# Fitting a minibinder to an MmcQ/YjbR family protein

How does a binder cover a surface where aromatic rings lie among lysines and arginines? Rings offer nonpolar faces, while charged groups are costly to strip of water. That is the problem posed by our target, an MmcQ/YjbR family DNA-binding protein from Alphaproteobacteria.

Target sequence: MIRATVNAICKSMPSAELTDPWGGGHDTWKIGGKMFASIGSMGGGVAVKCATVQDALHLEDMFGWPRAPYFHRSWVFVPLDTDEAELRHRIEISLAIIRASLTAKLRGTLESNPPQ

Starting binder, a helical protein of 93 residues: SREQIEILRRLTEIAMGEDGDDDDANMLFSAMAELAASPELRRLADEAFLIFDRGTERLEELGTPDLALIRRIKAAMRPVIERFIAEFARELQ

Predicted complex (target, then binder):
Amino acid sequence: MIRATVNAICKSMPSAELTDPWGGGHDTWKIGGKMFASIGSMGGGVAVKCATVQDALHLEDMFGWPRAPYFHRSWVFVPLDTDEAELRHRIEISLAIIRASLTAKLRGTLESNPPQ
Amino acid sequence: SREQIEILRRLTEIAMGEDGDDDDANMLFSAMAELAASPELRRLADEAFLIFDRGTERLEELGTPDLALIRRIKAAMRPVIERFIAEFARELQ
Repeated sequence: MIRATVNAICKSMPSAELTDPWGGGHDTWKIGGKMFASIGSMGGGVAVKCATVQDALHLEDMFGWPRAPYFHRSWVFVPLDTDEAELRHRIEISLAIIRASLTAKLRGTLESNPPQ
Repeated sequence: SREQIEILRRLTEIAMGEDGDDDDANMLFSAMAELAASPELRRLADEAFLIFDRGTERLEELGTPDLALIRRIKAAMRPVIERFIAEFARELQ
């Protein structure tokens, strides 16, 4: 049920697309072809991006959220038993970071065609 | 499977290509880690990720973009990733 809650949050995000890129039971959420949230096949947590490595380290120090395995140091693993408001907040931050990182061309296309 | 090999090749070209970034690399390494069913595949996946992890740590320490370092990191990772794909394909035989 907690996995479904995270997926509902991600599904509500503008232009978000769910993928399972290698058929292993992952919920990998993308915007413009770039991942902003991912739940692995084993579940347990959602990998999300922080604005900086320092931000990720701060979250680890404050909440014990470990680094997301096999991700850049700016990604944290947020346990799925984390408060829903906090999960939403972290996913929204990650989406905003990834959306801002898209090329100007692709980002301009998304902004010109807002979700219906 | 053969589709997984093609997925790995596509992810490799996205991540190792000139416009690939660390977020593209996350996708590749997650796929490699998930598909590494044998000790040799796991060793290759861990080796490639170690190069990535140390390289991006160095970039962070510099505090400014360094395109030459980024290119060197990708050049170091690519042969290890290609060995992973070749070994993955061989083990499917």

All structures and outcomes here are computed predictions, untested by experiment. Each mutant carries one swap and is compared with the parent, the best design so far.

## T56L

Problem: Suppose T56L were present in helix 3. Would this become a poorer binder?

Solution: Yes, a poorer one, by prediction. Leucine rests against the target's His72 as threonine does, but the binder's Asp22 loses that histidine while its Glu60 gains it. The larger side chain may disturb this arrangement. The parent stays.

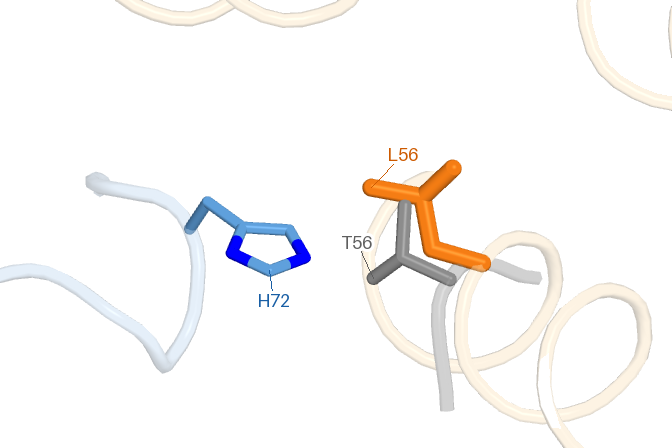
T56L beside the target's His72, with the old side chain gray, the new one orange and target residues blue. These views use one predicted model apiece and draw its polar contacts as dashes; some don't hold up in repeat predictions, and the text doesn't count them.

## F49V

Problem: After F49V in helix 3, does the binder hold the target more or less avidly?

Solution: Less avidly, the prediction suggests. Phenylalanine touches the target's Tyr70 and Phe71, whereas valine reaches only Tyr70, probably being too short to span both rings. We keep phenylalanine.

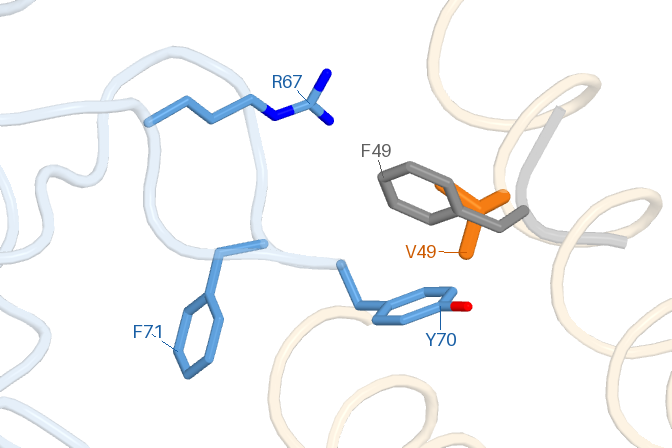
F49V with the target's Arg67, Tyr70 and Phe71.

## A31V

Problem: Would A31V in helix 2 be a step backward?

Solution: No, predicted binding stands about still. Both side chains lie against the target's Trp22, so the extra bulk seems tolerated but unrewarded. Alanine stays.

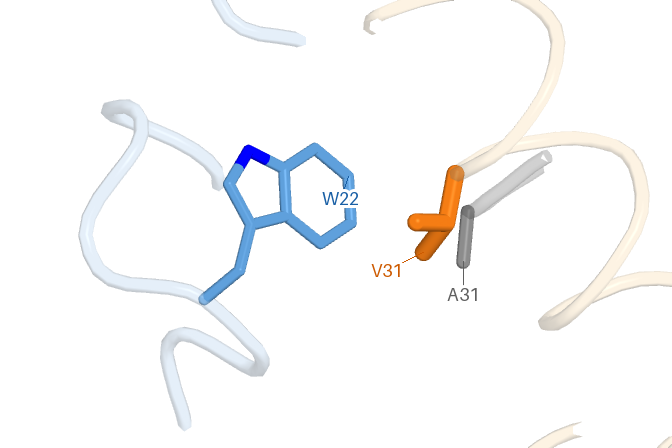
A31V beside the target's Trp22.

## R42K

Problem: Which direction does binding move with R42K in helix 3?

Solution: Nowhere; the prediction stays essentially flat. The charge is preserved, and neither residue holds a lasting target contact in this background. Arginine remains.

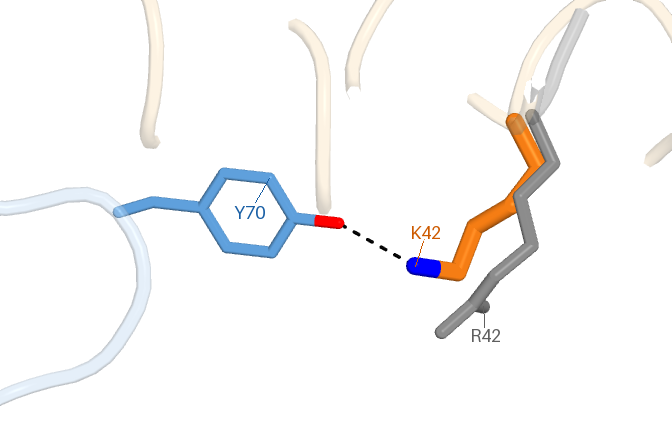
R42K with the target's Tyr70.

## D53K

Problem: Hypothetically, would D53K in helix 3 make binding worse or better?

Solution: Far worse, as modelled. Aspartate forms salt bridges with the target's Arg67 and Arg73; with lysine, the binder cannot be placed reliably. Repulsion presumably replaces attraction. We keep aspartate.

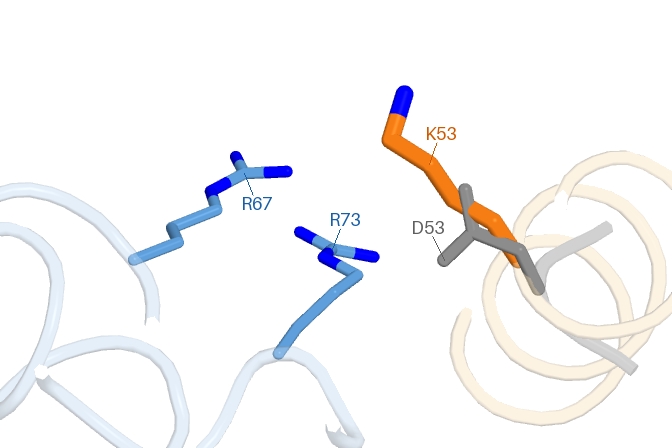
D53K with the target's Arg67 and Arg73.

## A45L

Problem: Suppose helix 3 carried A45L. Would the binder be poorer for it?

Solution: No, it is predicted to be better. Alanine has no persistent target contact, while leucine reaches the target's Tyr70. That packing may help, though other contacts shift too, including a new salt bridge from the binder's Asp24 to the target's Lys105. This mutant becomes the parent.

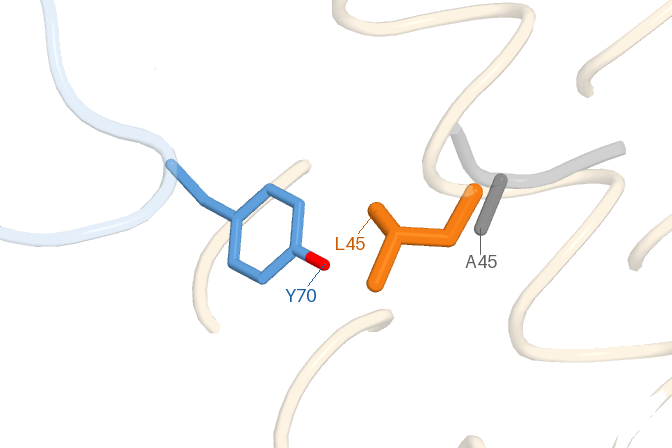
A45L beside the target's Tyr70.

## D53L

Problem: After D53L in helix 3, is the target bound more or less avidly?

Solution: Far less avidly, by prediction. Leucine touches the target's Arg73 but forfeits the salt bridges to it and Arg67. Since a neutral replacement suffers as well as a positive one, the negative charge itself appears important. The parent stands.

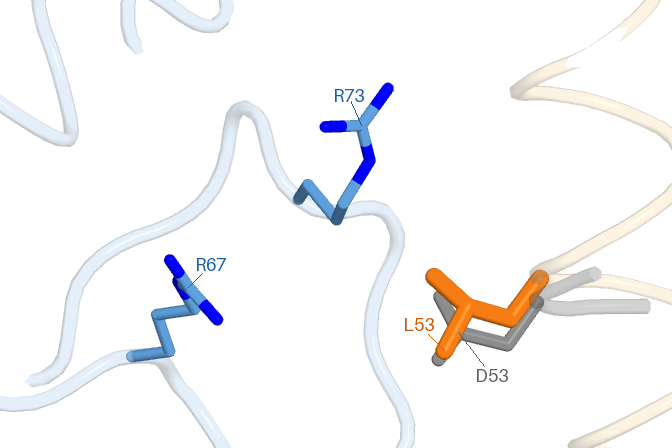
D53L with the target's Arg67 and Arg73.

## M27E

Problem: Would M27E in helix 2 set this binder back?

Solution: No, it is a predicted step forward. Methionine lies against the target's Lys30, Lys34 and Met35; glutamate forms a salt bridge with Lys30. An acid plausibly suits this positive patch better than a nonpolar chain. The parent is now M27E+A45L.

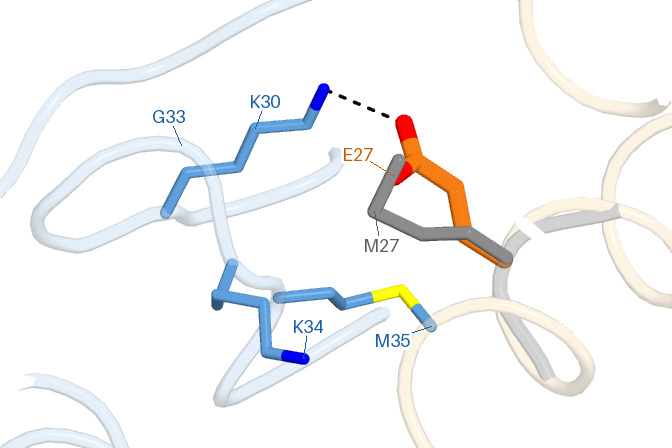
M27E among the target's Lys30, Gly33, Lys34 and Met35.

## D24A

Problem: Which way does binding move with D24A in helix 2?

Solution: Downward, as computed. Aspartate pairs with the target's Lys34 and Lys105, while alanine finds no lasting partner. Losing those salt bridges is the likely cost. Aspartate stays.

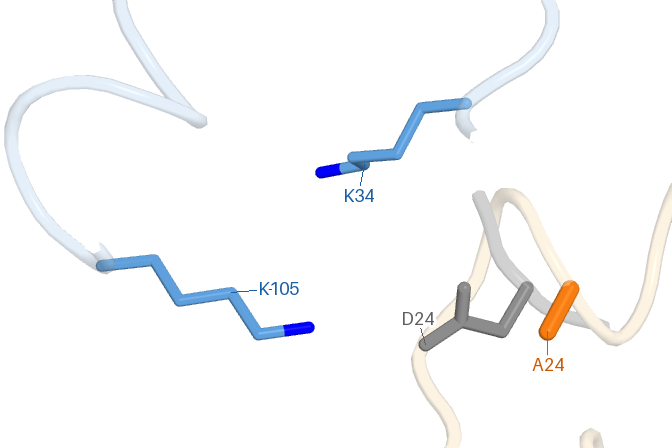
D24A with the target's Lys34 and Lys105.

## E57R

Problem: Would E57R in helix 3 make for a worse binder or a better one?

Solution: Neither, by prediction. Both residues lean on the target's Arg73, and arginine brings positive charge near it and Arg67. The contacts do not explain why this is tolerated. We keep glutamate.

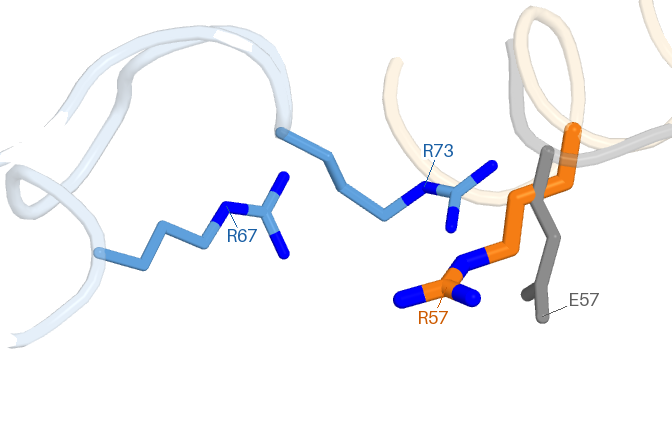
E57R with the target's Arg67 and Arg73.

## D46M

Problem: Suppose D46M were present in helix 3. Would binding be poorer?

Solution: Yes, modelled binding is poorer. Methionine trades aspartate's hydrogen bond to the target's Tyr70 for packing, and the binder's Arg42 loses the hydrogen bond it makes to that tyrosine in this parent. Polar partners seem preferred here. Aspartate remains.

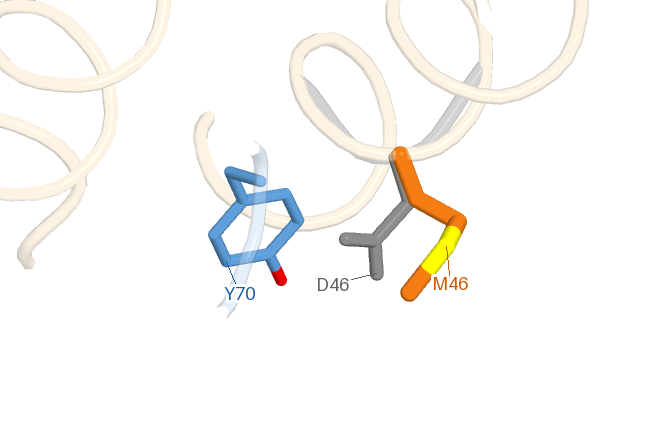
D46M beside the target's Tyr70.

## L35V

Problem: After L35V in helix 2, does the binder grip more or less avidly?

Solution: Apparently neither; predicted binding looks unchanged. Either residue touches the target's Trp22, and the binder's Leu8 now joins in, perhaps offsetting the shorter chain. The parent stays.

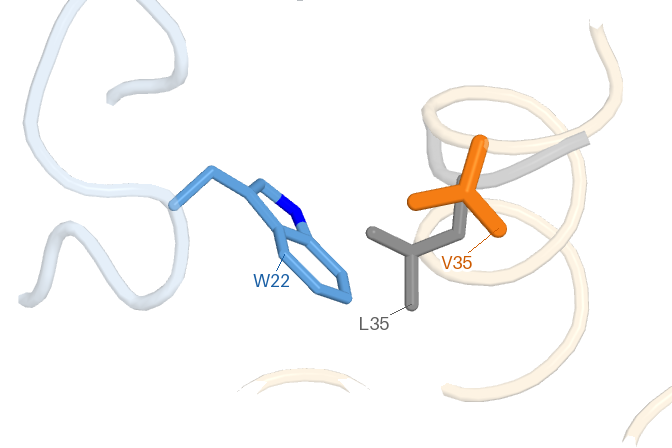
L35V beside the target's Trp22.

## N26D

Problem: Would N26D in helix 2 be a step backward?

Solution: No, the prediction is more like standing still. Aspartate keeps asparagine's contact with the target's Phe71 and its hydrogen bond to the His72 backbone. It adds packing on His72 and a hydrogen bond to the target's Trp75, yet these bring no evident net gain. The swap is set aside.

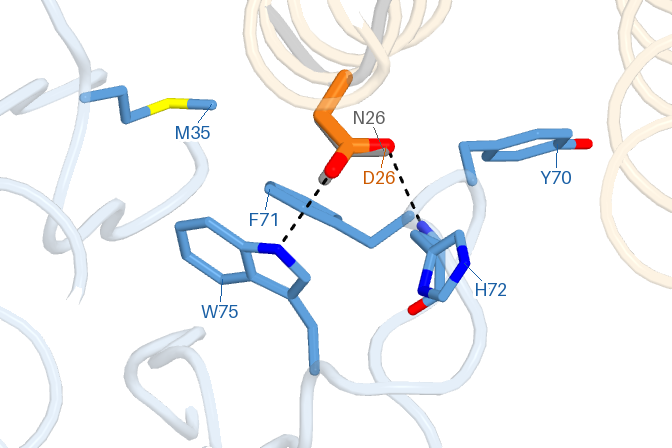
N26D with the target's Phe71, His72 and Trp75.

## N26S

Problem: Which direction does binding take with N26S at the same position?

Solution: Upward, as modelled. Serine preserves asparagine's contacts, while the binder's Asp22 and Asp23 gain hydrogen bonds to the target's His72 and Trp75, respectively. Although hydrogen bonds are lost elsewhere, the smaller side chain may let these neighbors settle in. The parent becomes N26S+M27E+A45L.

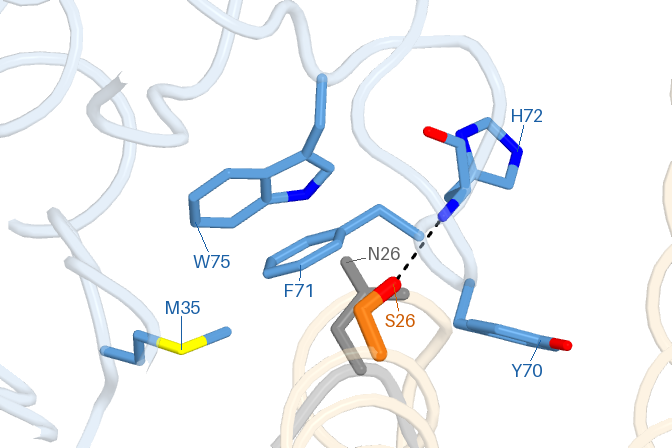
N26S with the target's Phe71, His72 and Trp75.

## L45A

Problem: Hypothetically, would L45A, restoring alanine in helix 3, make binding worse or better?

Solution: Neither, by prediction. Alanine only grazes the target's Tyr70, where leucine packs against it. Leucine's earlier advantage may therefore depend on the rest of the interface; the contacts do not say why. Leucine stays.

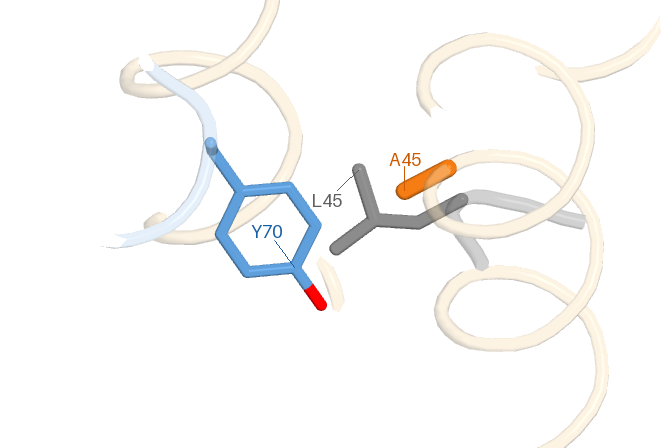
L45A beside the target's Tyr70.

## S26V

Problem: Suppose helix 2 carried S26V. Would this become a poorer binder?

Solution: Yes, it is expected to be poorer. Valine touches the target's Phe71, His72 and Trp75 but loses serine's hydrogen bond to the His72 backbone. The binder's Asp22 and Asp23 also lose contacts. Added packing apparently cannot replace that polar link. We keep serine.

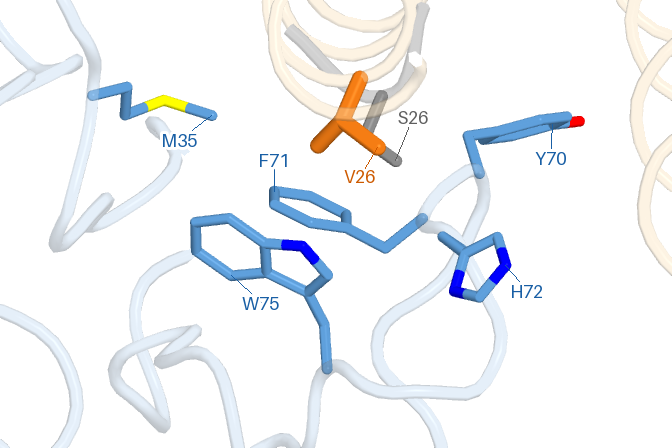
S26V with the target's Phe71, His72 and Trp75.

## What does this target want?

The best design overall is N26S+M27E+A45L, predicted to bind far better than the start, with a confidently modelled interface.

Final sequence: SREQIEILRRLTEIAMGEDGDDDDASELFSAMAELAASPELRRLLDEAFLIFDRGTERLEELGTPDLALIRRIKAAMRPVIERFIAEFARELQ

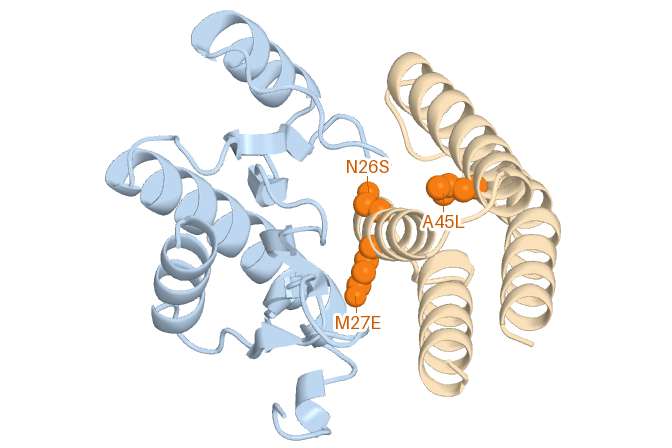
The final complex, with the target pale blue, the binder pale orange and side chains that differ from the start as orange spheres.

The predictions favor acids facing the target's positive charges. The binder's Asp53, paired with the target's Arg67 and Arg73, is the most sensitive position tested. Its Asp24 and Glu27 likewise suit the target's Lys34 and Lys30.

Around the target's Tyr70, Phe71 and His72, they favor a mixture on the binder: a large ring at 49, hydrogen-bonding aspartate at 46, small polar serine at 26, and threonine over leucine at 56. Leucine at 45 helps in one background and is dispensable in another. Binder positions 31, 35, 42 and 57 tolerate the swaps tried without gain.

The predictions argue against removing the acid at 24 or 53, shrinking the ring at 49 to valine, and trading the hydrogen bonds at 26 or 46 for nonpolar packing.